# Antibody Fv Design Against Transcription Elongation Factor GreAB

The target is transcription elongation factor GreAB from Pseudomonadota: MSRAFTKESTDDLVAGELPERPVPVHPNYVTPRGLEQLQARAKALQGEHEKLLAQAEEDSAAKQKLREIERDQRYLKAQLERAESVDPAGQPRDEVHFGAAVTMRGEDGKAHRFAIVGDDEADVAAGRISWASPLAKAMMGARVGDSVKWHRPAGDAEVEIVEIAYPRKS

The starting Fv, with heavy (HC) and light (LC) chains each numbered sequentially, is: VH: EVQLQQSGADLVKPGASVKLSCTASGFELTKQRVHWVKQRPEQGLEWIGRILPGYFVAKYDPKFQGKATITTDTSSNTAYLQLSSLTSEDTAVYYCASSDEGRPYSLEYWGQGTSVTVSS VL: DIQMTQSPASLSASVGETVTITCRASGNIGNRLAWYQQKQGKSPQLLVYSVSNLEDGVPSRFSGSGSGTQYSLKINSLQPEDFGSYYCQHSQNSLLTFGGGTKLEIK

Predicted starting complex, target first:
């Protein structure tokens, strides 16, 4: 807390340092499940916001959390407004596109499997990468048997696409 | 009624750059692949590269790495080919062509070509 | 990488003759082969895709065939409008490659 602050005016100035969440300029492609998850998160944040409004008048920690929630609400509103739902079942089955689950194998024989999803659906630990990530871009339009270069902090690796799968629907 | 309309002929000096355009009508550029093909006078066809406009991803023949840059503006339904550091070997007609994602190995629709002449 | 050799480089024939143009690959390219026609001063036009499938509007006197490393375009009973240049094209790793071309001229 800055020593420039006074009790009457200073609690609100801490919020002025909170950086805005950037909204990407590329399209917001989402899976049908990812759209549902964005909607559910927006609903959950609305509930948290209402709860904290009741507390924030006299609690600077609640005021700070409320500003974080409002920042996140602005981000989610922007993403929901520009969301373009892409059904993986309608994709060309023999090429890597949005919604693909891609298995690739490196020169060491190790297999790597990633699902290509929207920005807000990405979780590398769970095997989901954004379609806008460097690896996903390197794979776009590829077919089984094609090689792609995987740029990693540890150095470039060459991998071969060995399987392309899409979730099935009726 | 799929149509690819290319920009007009250019006369340019060595060392300059040029940016050619290819505008699609009758389809959304984001649902197609756009290719660029070079043909020098009295010569065969050379594939330069292609872009996946919906993903903003270009891939090039190794001979054109560093020479050609393929970009897209999906709001204007247009793809671009930029050629840098022009020499007399860049004097050619440049075609854009599209392939359907269902038939990615064949170039179904072709633009009319843009003539680029590099002369001192 | 797979290299394409198209032959002959030029060919003279009379109207009514049957001609064959060949593309040979240094390795197996499967069904990833197309043929194009380019008339003087015009853009190329797709004739055949996936080895043997005629593009809509292409006369049945054209036929494509081949497998493995060798592919052919056959033109039965040549017509005056068939003279021009012909190109094969394959793809690998999303890279396309054209053959060197065959110029078909009136004898």
């Amino acid at each position: 807390m800055s020593r420039a602050f006074t009790k009457e005016s200073t609690d609100d100035l801490v919020a002025g340092e909170l950086p805005e969440r950037p909204v990407p300029v590329h399209p917001n492609y989402v899976t049908p499940r990812g759209l549902e998850q964005l909607q559910a998160r927006a609903k959950a944040l609305q509930g948290e916001h209402e709860k904290l409004l009741a507390q924030a008048e006299e609690d600077s920690a609640a005021k700070q959390k409320l500003r974080e929630i409002e920042r996140d609400q602005r981000y989610l509103k922007a993403q929901l407004e520009r969301a373009e739902s892409v059904d993986p079942a309608g994709q060309p089955r023999d090429e890597v596109h949005f919604g693909a689950a891609v298995t690739m194998r490196g020169e060491d024989g190790k297999a790597h499997r990633f699902a290509i999803v929207g920005d807000d659906e990405a979780d590398v630990a769970a095997g989901r990468i954004s379609w806008a990530s460097p690896l996903a871009k390197a794979m776009m339009g590829a077919r089984v048997g094609d090689s792609v270069k995987w740029h990693r902090p540890a150095g470039d690796a060459e991998v071969e696409i060995v399987e392309i799968a899409y979730p099935r629907k009726s | 009624e799929v149509q690819l309309q290319q920009s007009g002929a250019d006369l340019v000096k060595p060392g300059a750059s040029v940016k050619l355009s290819c505008t699609a009508s009758g389809f959304e550029l984001t649902k197609q692949r756009v290719h660029w093909v070079k043909q020098r006078p009295e010569q065969g066809l050379e594939w330069i590269g292609r872009i996946l406009p919906g993903y903003f991803v270009a891939k090039y023949d190794p001979k054109f790495q560093g020479k050609a840059t393929i970009t897209t503006d999906t709001s204007s339904n247009t793809a671009y080919l930029q050629l840098s550091s022009l020499t007399s070997e860049d004097t050619a007609v440049y075609y854009c062509a599209s392939s359907d994602e269902g038939r990615p190995y064949s170039l179904e629709y072709w633009g009319q070509g843009t003539s680029v002449t590099v002369s001192s | 990488d797979i290299q394409m050799t198209q032959s002959p480089a030029s060919l003279s024939a009379s109207v009514g003759e049957t001609v064959t143009i060949t593309c040979r690959a240094s390795g197996n390219i499967g069904n990833r082969l197309a043929w194009y026609q380019q008339k003087q001063g015009k853009s190329p036009q797709l004739l055949v895709y996936s080895v043997s499938n005629l593009e809509d509007g292409v006369p049945s006197r054209f036929s494509g065939s081949g497998s493995g490393t060798q592919y052919s375009l056959k033109i039965n009973s040549l017509q005056p409008e068939d003279f021009g240049s012909y190109y094969c094209q394959h793809s690998q790793n999303s890279l396309l490659t054209f053959g060197g071309g065959t110029k078909l001229e009136i004898k």

All structures and binding outcomes described here are computed predictions, not measurements.

## HC CDR-H2 and the target's aromatic patch

The first step is HC Y55M, a variant predicted to lose much of its affinity. In the starting design, HC Y55 rests against target Y29, H97, F98, W131 and M140, and hydrogen-bonds to H97 and the F98 backbone. Methionine has neither ring nor hydroxyl, and the variant yields no reliable complex. Hydrophobicity alone seems insufficient here.

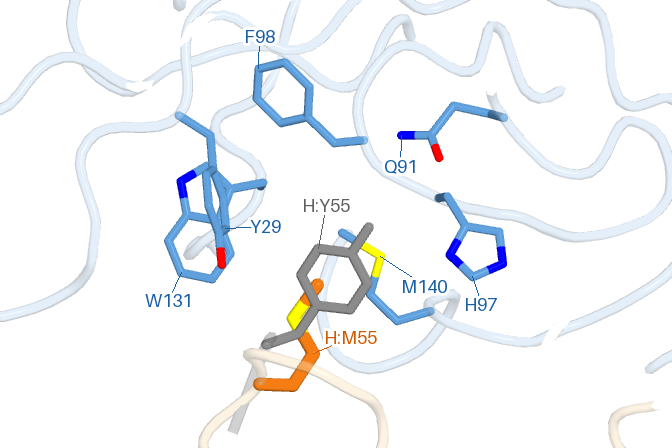
HC Y55M overlaid on the earlier pose near target Y29, H97, F98, W131 and M140, with the old side chain gray, the new orange and the target blue. These views use one predicted model apiece and draw its polar contacts as dashes; the discussion ignores those that don't recur across predictions.

## The light chain and the target's G141–V148 segment

One would expect the next variant, LC S94L, to bind more tightly than the parent sequence. In CDR-L3, serine only grazes target G141, A142 and D146, whereas leucine packs against G141 and A142. These small residues plausibly leave room for a larger nonpolar group. Neighboring LC N93 also gains contacts with target D146 and S147, and the edit is carried forward.

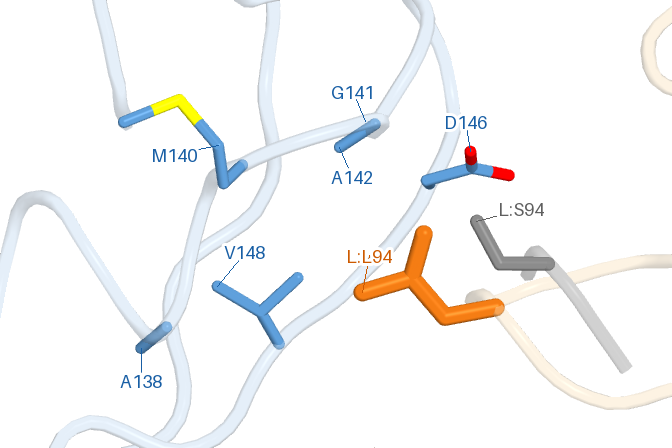
LC S94L beside target G141, A142, D146 and V148.

The sequence containing LC R32S is modelled to bind far more loosely. The parent's arginine, in CDR-L1, forms a salt bridge with target D146. Serine lacks the charge and reach to replace it, which may explain why no dependable pose emerges.

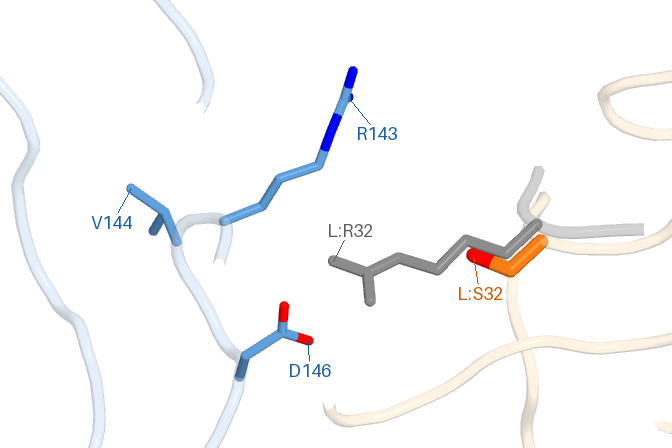
LC R32S overlaid on the earlier pose near target R143, V144 and D146.

Predicted binding after LC Q92E is sharply reduced. The CDR-L3 glutamine only brushes target D146, yet the glutamate variant cannot be placed with confidence. So little contact is at stake that repulsion between the new carboxylate and D146 is a likelier cause.

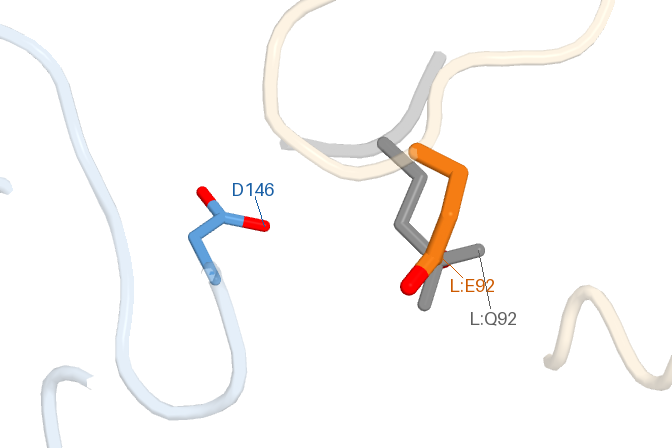
LC Q92E overlaid on the earlier pose beside target D146.

## The heavy chain around target H97

With HC E101L installed, the Fv is predicted to be a superior binder. The CDR-H3 glutamate lies against target P92 without a salt bridge, while leucine packs on H97 instead. Exchanging an unpaired charge for a nonpolar contact probably helps, although the surroundings also adjust: HC Y105 replaces HC R33 in bonding to the target G141 backbone, and HC P104 loses its packing on target E95 and R143. The edit joins the parent sequence.

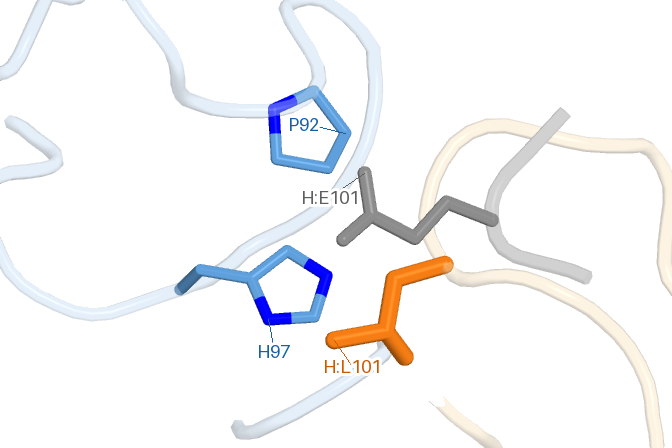
HC E101L with target P92 and H97.

The HC Y55D variant is expected to lose a great deal of affinity. Aspartate is too short to reproduce the tyrosine's packing and hydrogen bonds, and would bring a charge toward the nonpolar surface of target F98, W131 and M140. No credible pose is found.

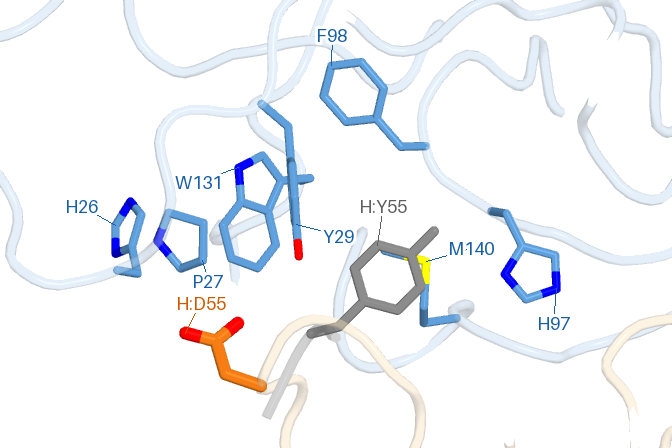
HC Y55D overlaid on the earlier pose near target Y29, H97, F98, W131 and M140.

## CDR-L3 along target D146 and S147

One would expect LC N93T to bind about as tightly as the parent sequence. LC N93 bonds through its backbone to target D146, and both packs on S147 and hydrogen-bonds to its backbone. Threonine retains only glancing contact with target R143 and D146. Nearby changes may compensate: the LC S91 backbone bonds to R143, and LC L94 trades packing on G141 for D146. The parent sequence keeps asparagine.

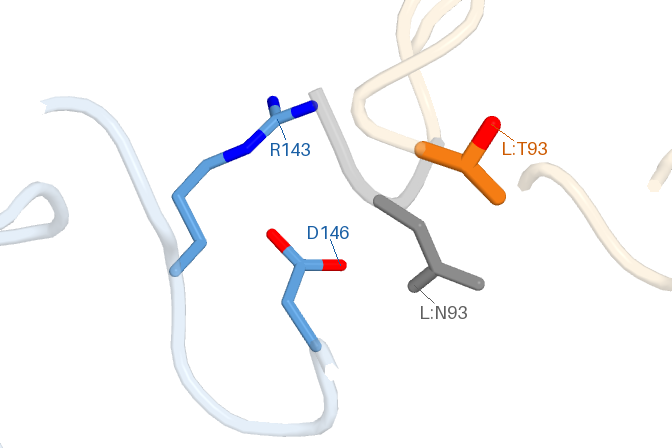
LC N93T near target R143 and D146, with the old binder overlaid on the new pose.

The sequence containing LC N93A is computed to bind much more loosely. Alanine preserves the backbone bond to target D146 but loses both interactions with S147, and LC R32 loses a hydrogen bond to the target V144 backbone. Since threonine also gives up S147, that loss alone cannot account for the outcome.

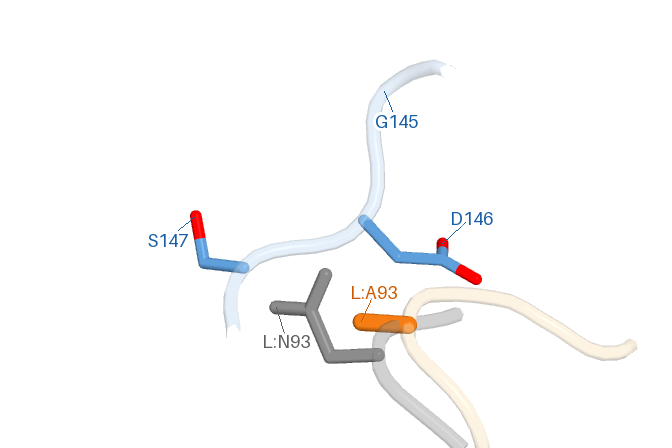
LC N93A beside target G145, D146 and S147.

Modelled binding after LC N93D is essentially unchanged, and the edit is not adopted. Aspartate resembles asparagine in shape and retains its contacts, but brings a negative charge close to target D146. New hydrogen bonds, from the HC G102 backbone to target R143 and from LC Q92 to the target G145 backbone, may offset the repulsion.

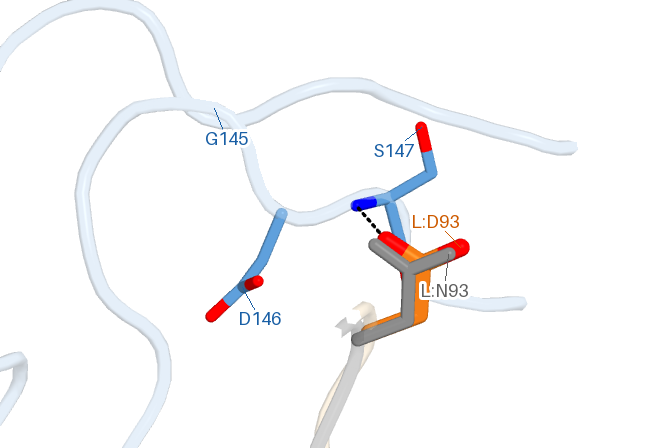
LC N93D beside target G145, D146 and S147.

With LC N93G installed, the Fv is predicted to be an inferior binder. Glycine makes only marginal contact with target D146, and the bond from LC R32 to target V144 again disappears. Both disfavored substitutions break this bond and both tolerated ones spare it, suggesting that a small polar side chain helps organize the neighboring contacts. The contacts do not explain why glycine costs less than alanine.

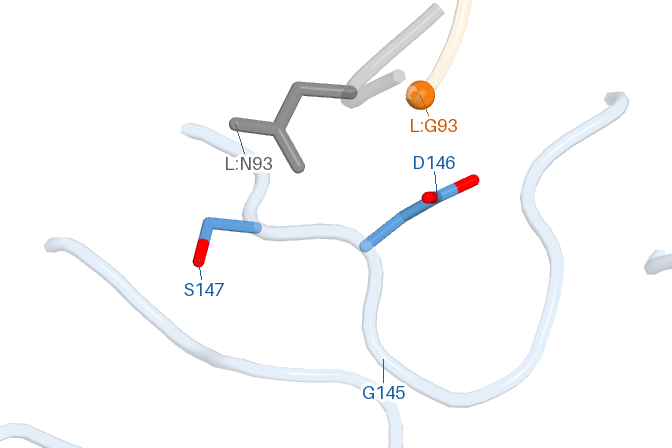
LC N93G beside target G145, D146 and S147.

## CDR-H2 and the surface around target M140

The HC Y55F variant is predicted to lose much of its affinity. Phenylalanine still packs on target Y29, F98, W131 and M140, but the packing on H97 and the hydrogen bonds to H97 and the F98 backbone are gone. Because the edit removes only the hydroxyl, it points to that group as central to the tyrosine's contribution.

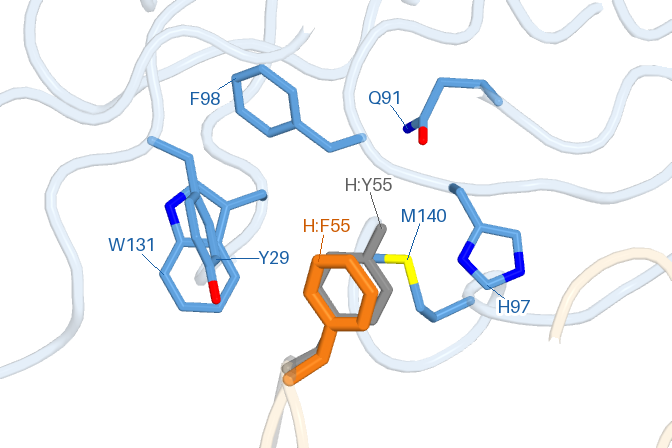
HC Y55F among target Y29, H97, F98, W131 and M140.

One would expect HC Y55R to bind far more weakly than the parent sequence. Arginine can donate hydrogen bonds, but its long, charged side chain is presumably a poor match for a site that accommodates a rigid ring with a precisely placed hydroxyl. The variant has no trustworthy pose.

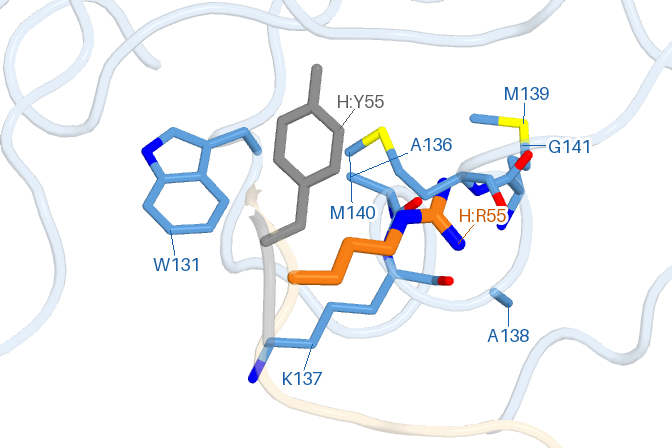
HC Y55R overlaid on the earlier pose near target W131, K137, A138 and M140.

The sequence containing HC Y55K is likewise modelled to bind much more loosely. The Fv adopts a different pose, in which lysine merely skims target A138 and M140 and makes none of the tyrosine's hydrogen bonds. This is consistent with HC Y55 anchoring the orientation of the Fv.

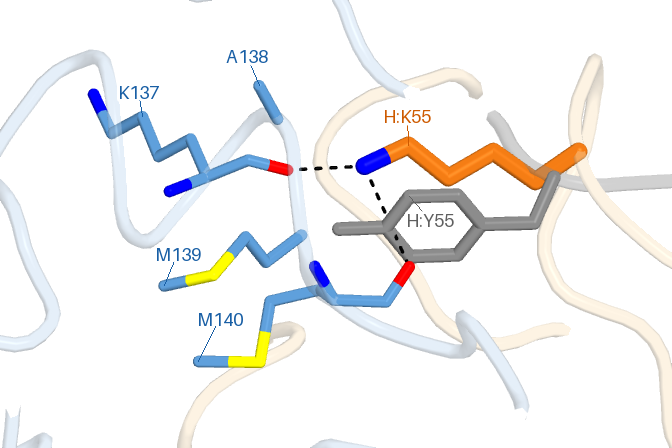
HC Y55K near target K137, A138, M139 and M140, with the old binder overlaid on the new pose.

Predicted binding after HC G54F is improved. Glycine offers only a backbone hydrogen bond to target Y29. Phenylalanine keeps that bond and packs on Y29 and V86, apparently covering nonpolar surface that glycine cannot reach. HC Y55 gives up its own packing on Y29, and the HC R103 backbone gains a bond to target R143, although HC R33 now lies near that like-charged residue. The edit is carried forward.

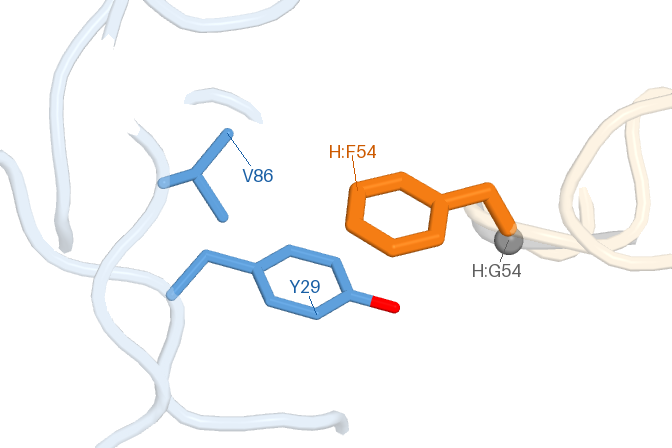
HC G54F with target Y29 and V86.

## The heavy chain at target R143 and K137

With HC P104A installed, the Fv is expected to be an equivalent binder. Proline and alanine alike make only slight contact with target R143 from CDR-H3. That arginine exchanges its bond to the HC R103 backbone for one to LC S91 and is no longer close to HC R33. The proline ring appears dispensable, but the parent sequence stands.

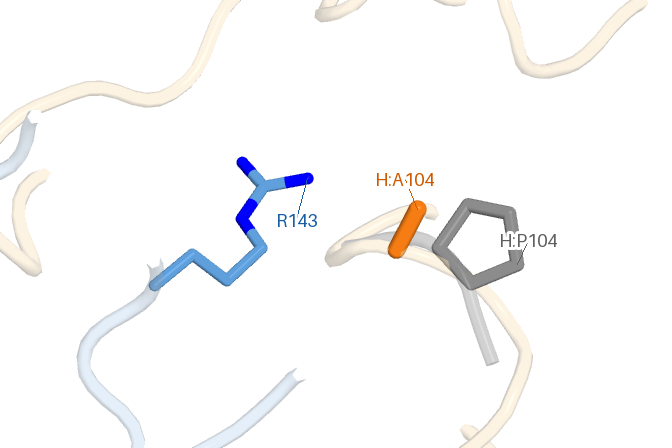
HC P104A beside target R143.

The HC V57G variant is predicted to suffer a large loss of affinity. The CDR-H2 valine packs against target K137, whereas the glycine variant gives no convincing pose. Beyond removing this contact, glycine may loosen the loop that presents HC Y55.

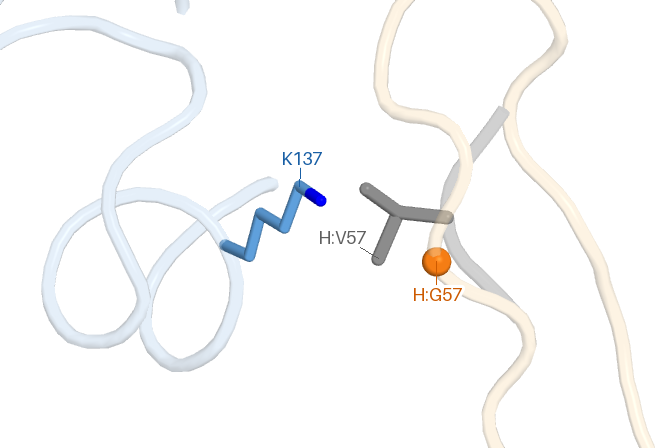
HC V57G overlaid on the earlier pose beside target K137.

## The resulting interface

The best design combines LC S94L, HC E101L and HC G54F. It has a confidently modelled interface and is predicted to bind far better than the starting Fv.

Its sequence is: VH: EVQLQQSGADLVKPGASVKLSCTASGFELTKQRVHWVKQRPEQGLEWIGRILPFYFVAKYDPKFQGKATITTDTSSNTAYLQLSSLTSEDTAVYYCASSDLGRPYSLEYWGQGTSVTVSS VL: DIQMTQSPASLSASVGETVTITCRASGNIGNRLAWYQQKQGKSPQLLVYSVSNLEDGVPSRFSGSGSGTQYSLKINSLQPEDFGSYYCQHSQNLLLTFGGGTKLEIK

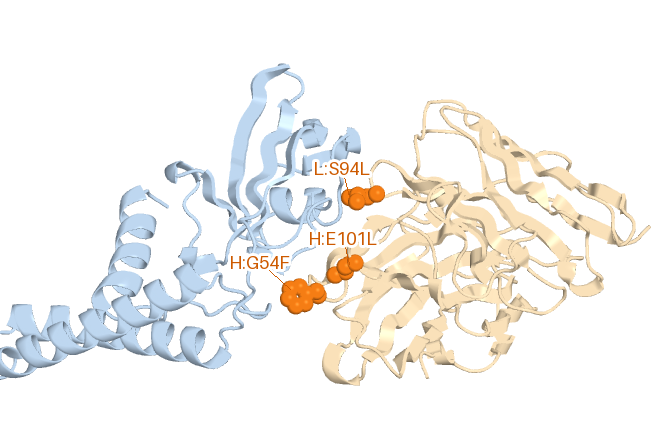
The final complex, with the target pale blue, the binder pale orange and side chains that differ from the start as orange spheres.

The predictions favor tyrosine at HC 55, with its ring against target F98, W131 and M140 and its hydroxyl available to H97 and the F98 backbone. They also favor arginine at LC 32, paired with target D146, and valine at HC 57, against K137. The salt bridge between HC R33 and target E95 appears in both the starting and final designs, but remains untested.

Around these anchors, the modelled gains come from nonpolar side chains: phenylalanine at HC 54 for target Y29 and V86, leucine at HC 101 for H97, and leucine at LC 94 for G141, A142 and V148. LC 93 is best kept small and polar, as asparagine, aspartate or threonine, while HC 104 accepts proline or alanine. The predictions argue against replacing HC Y55, even with phenylalanine, removing the charge of LC R32, introducing glutamate at LC 92, or trimming HC V57 to glycine and LC N93 to alanine or glycine.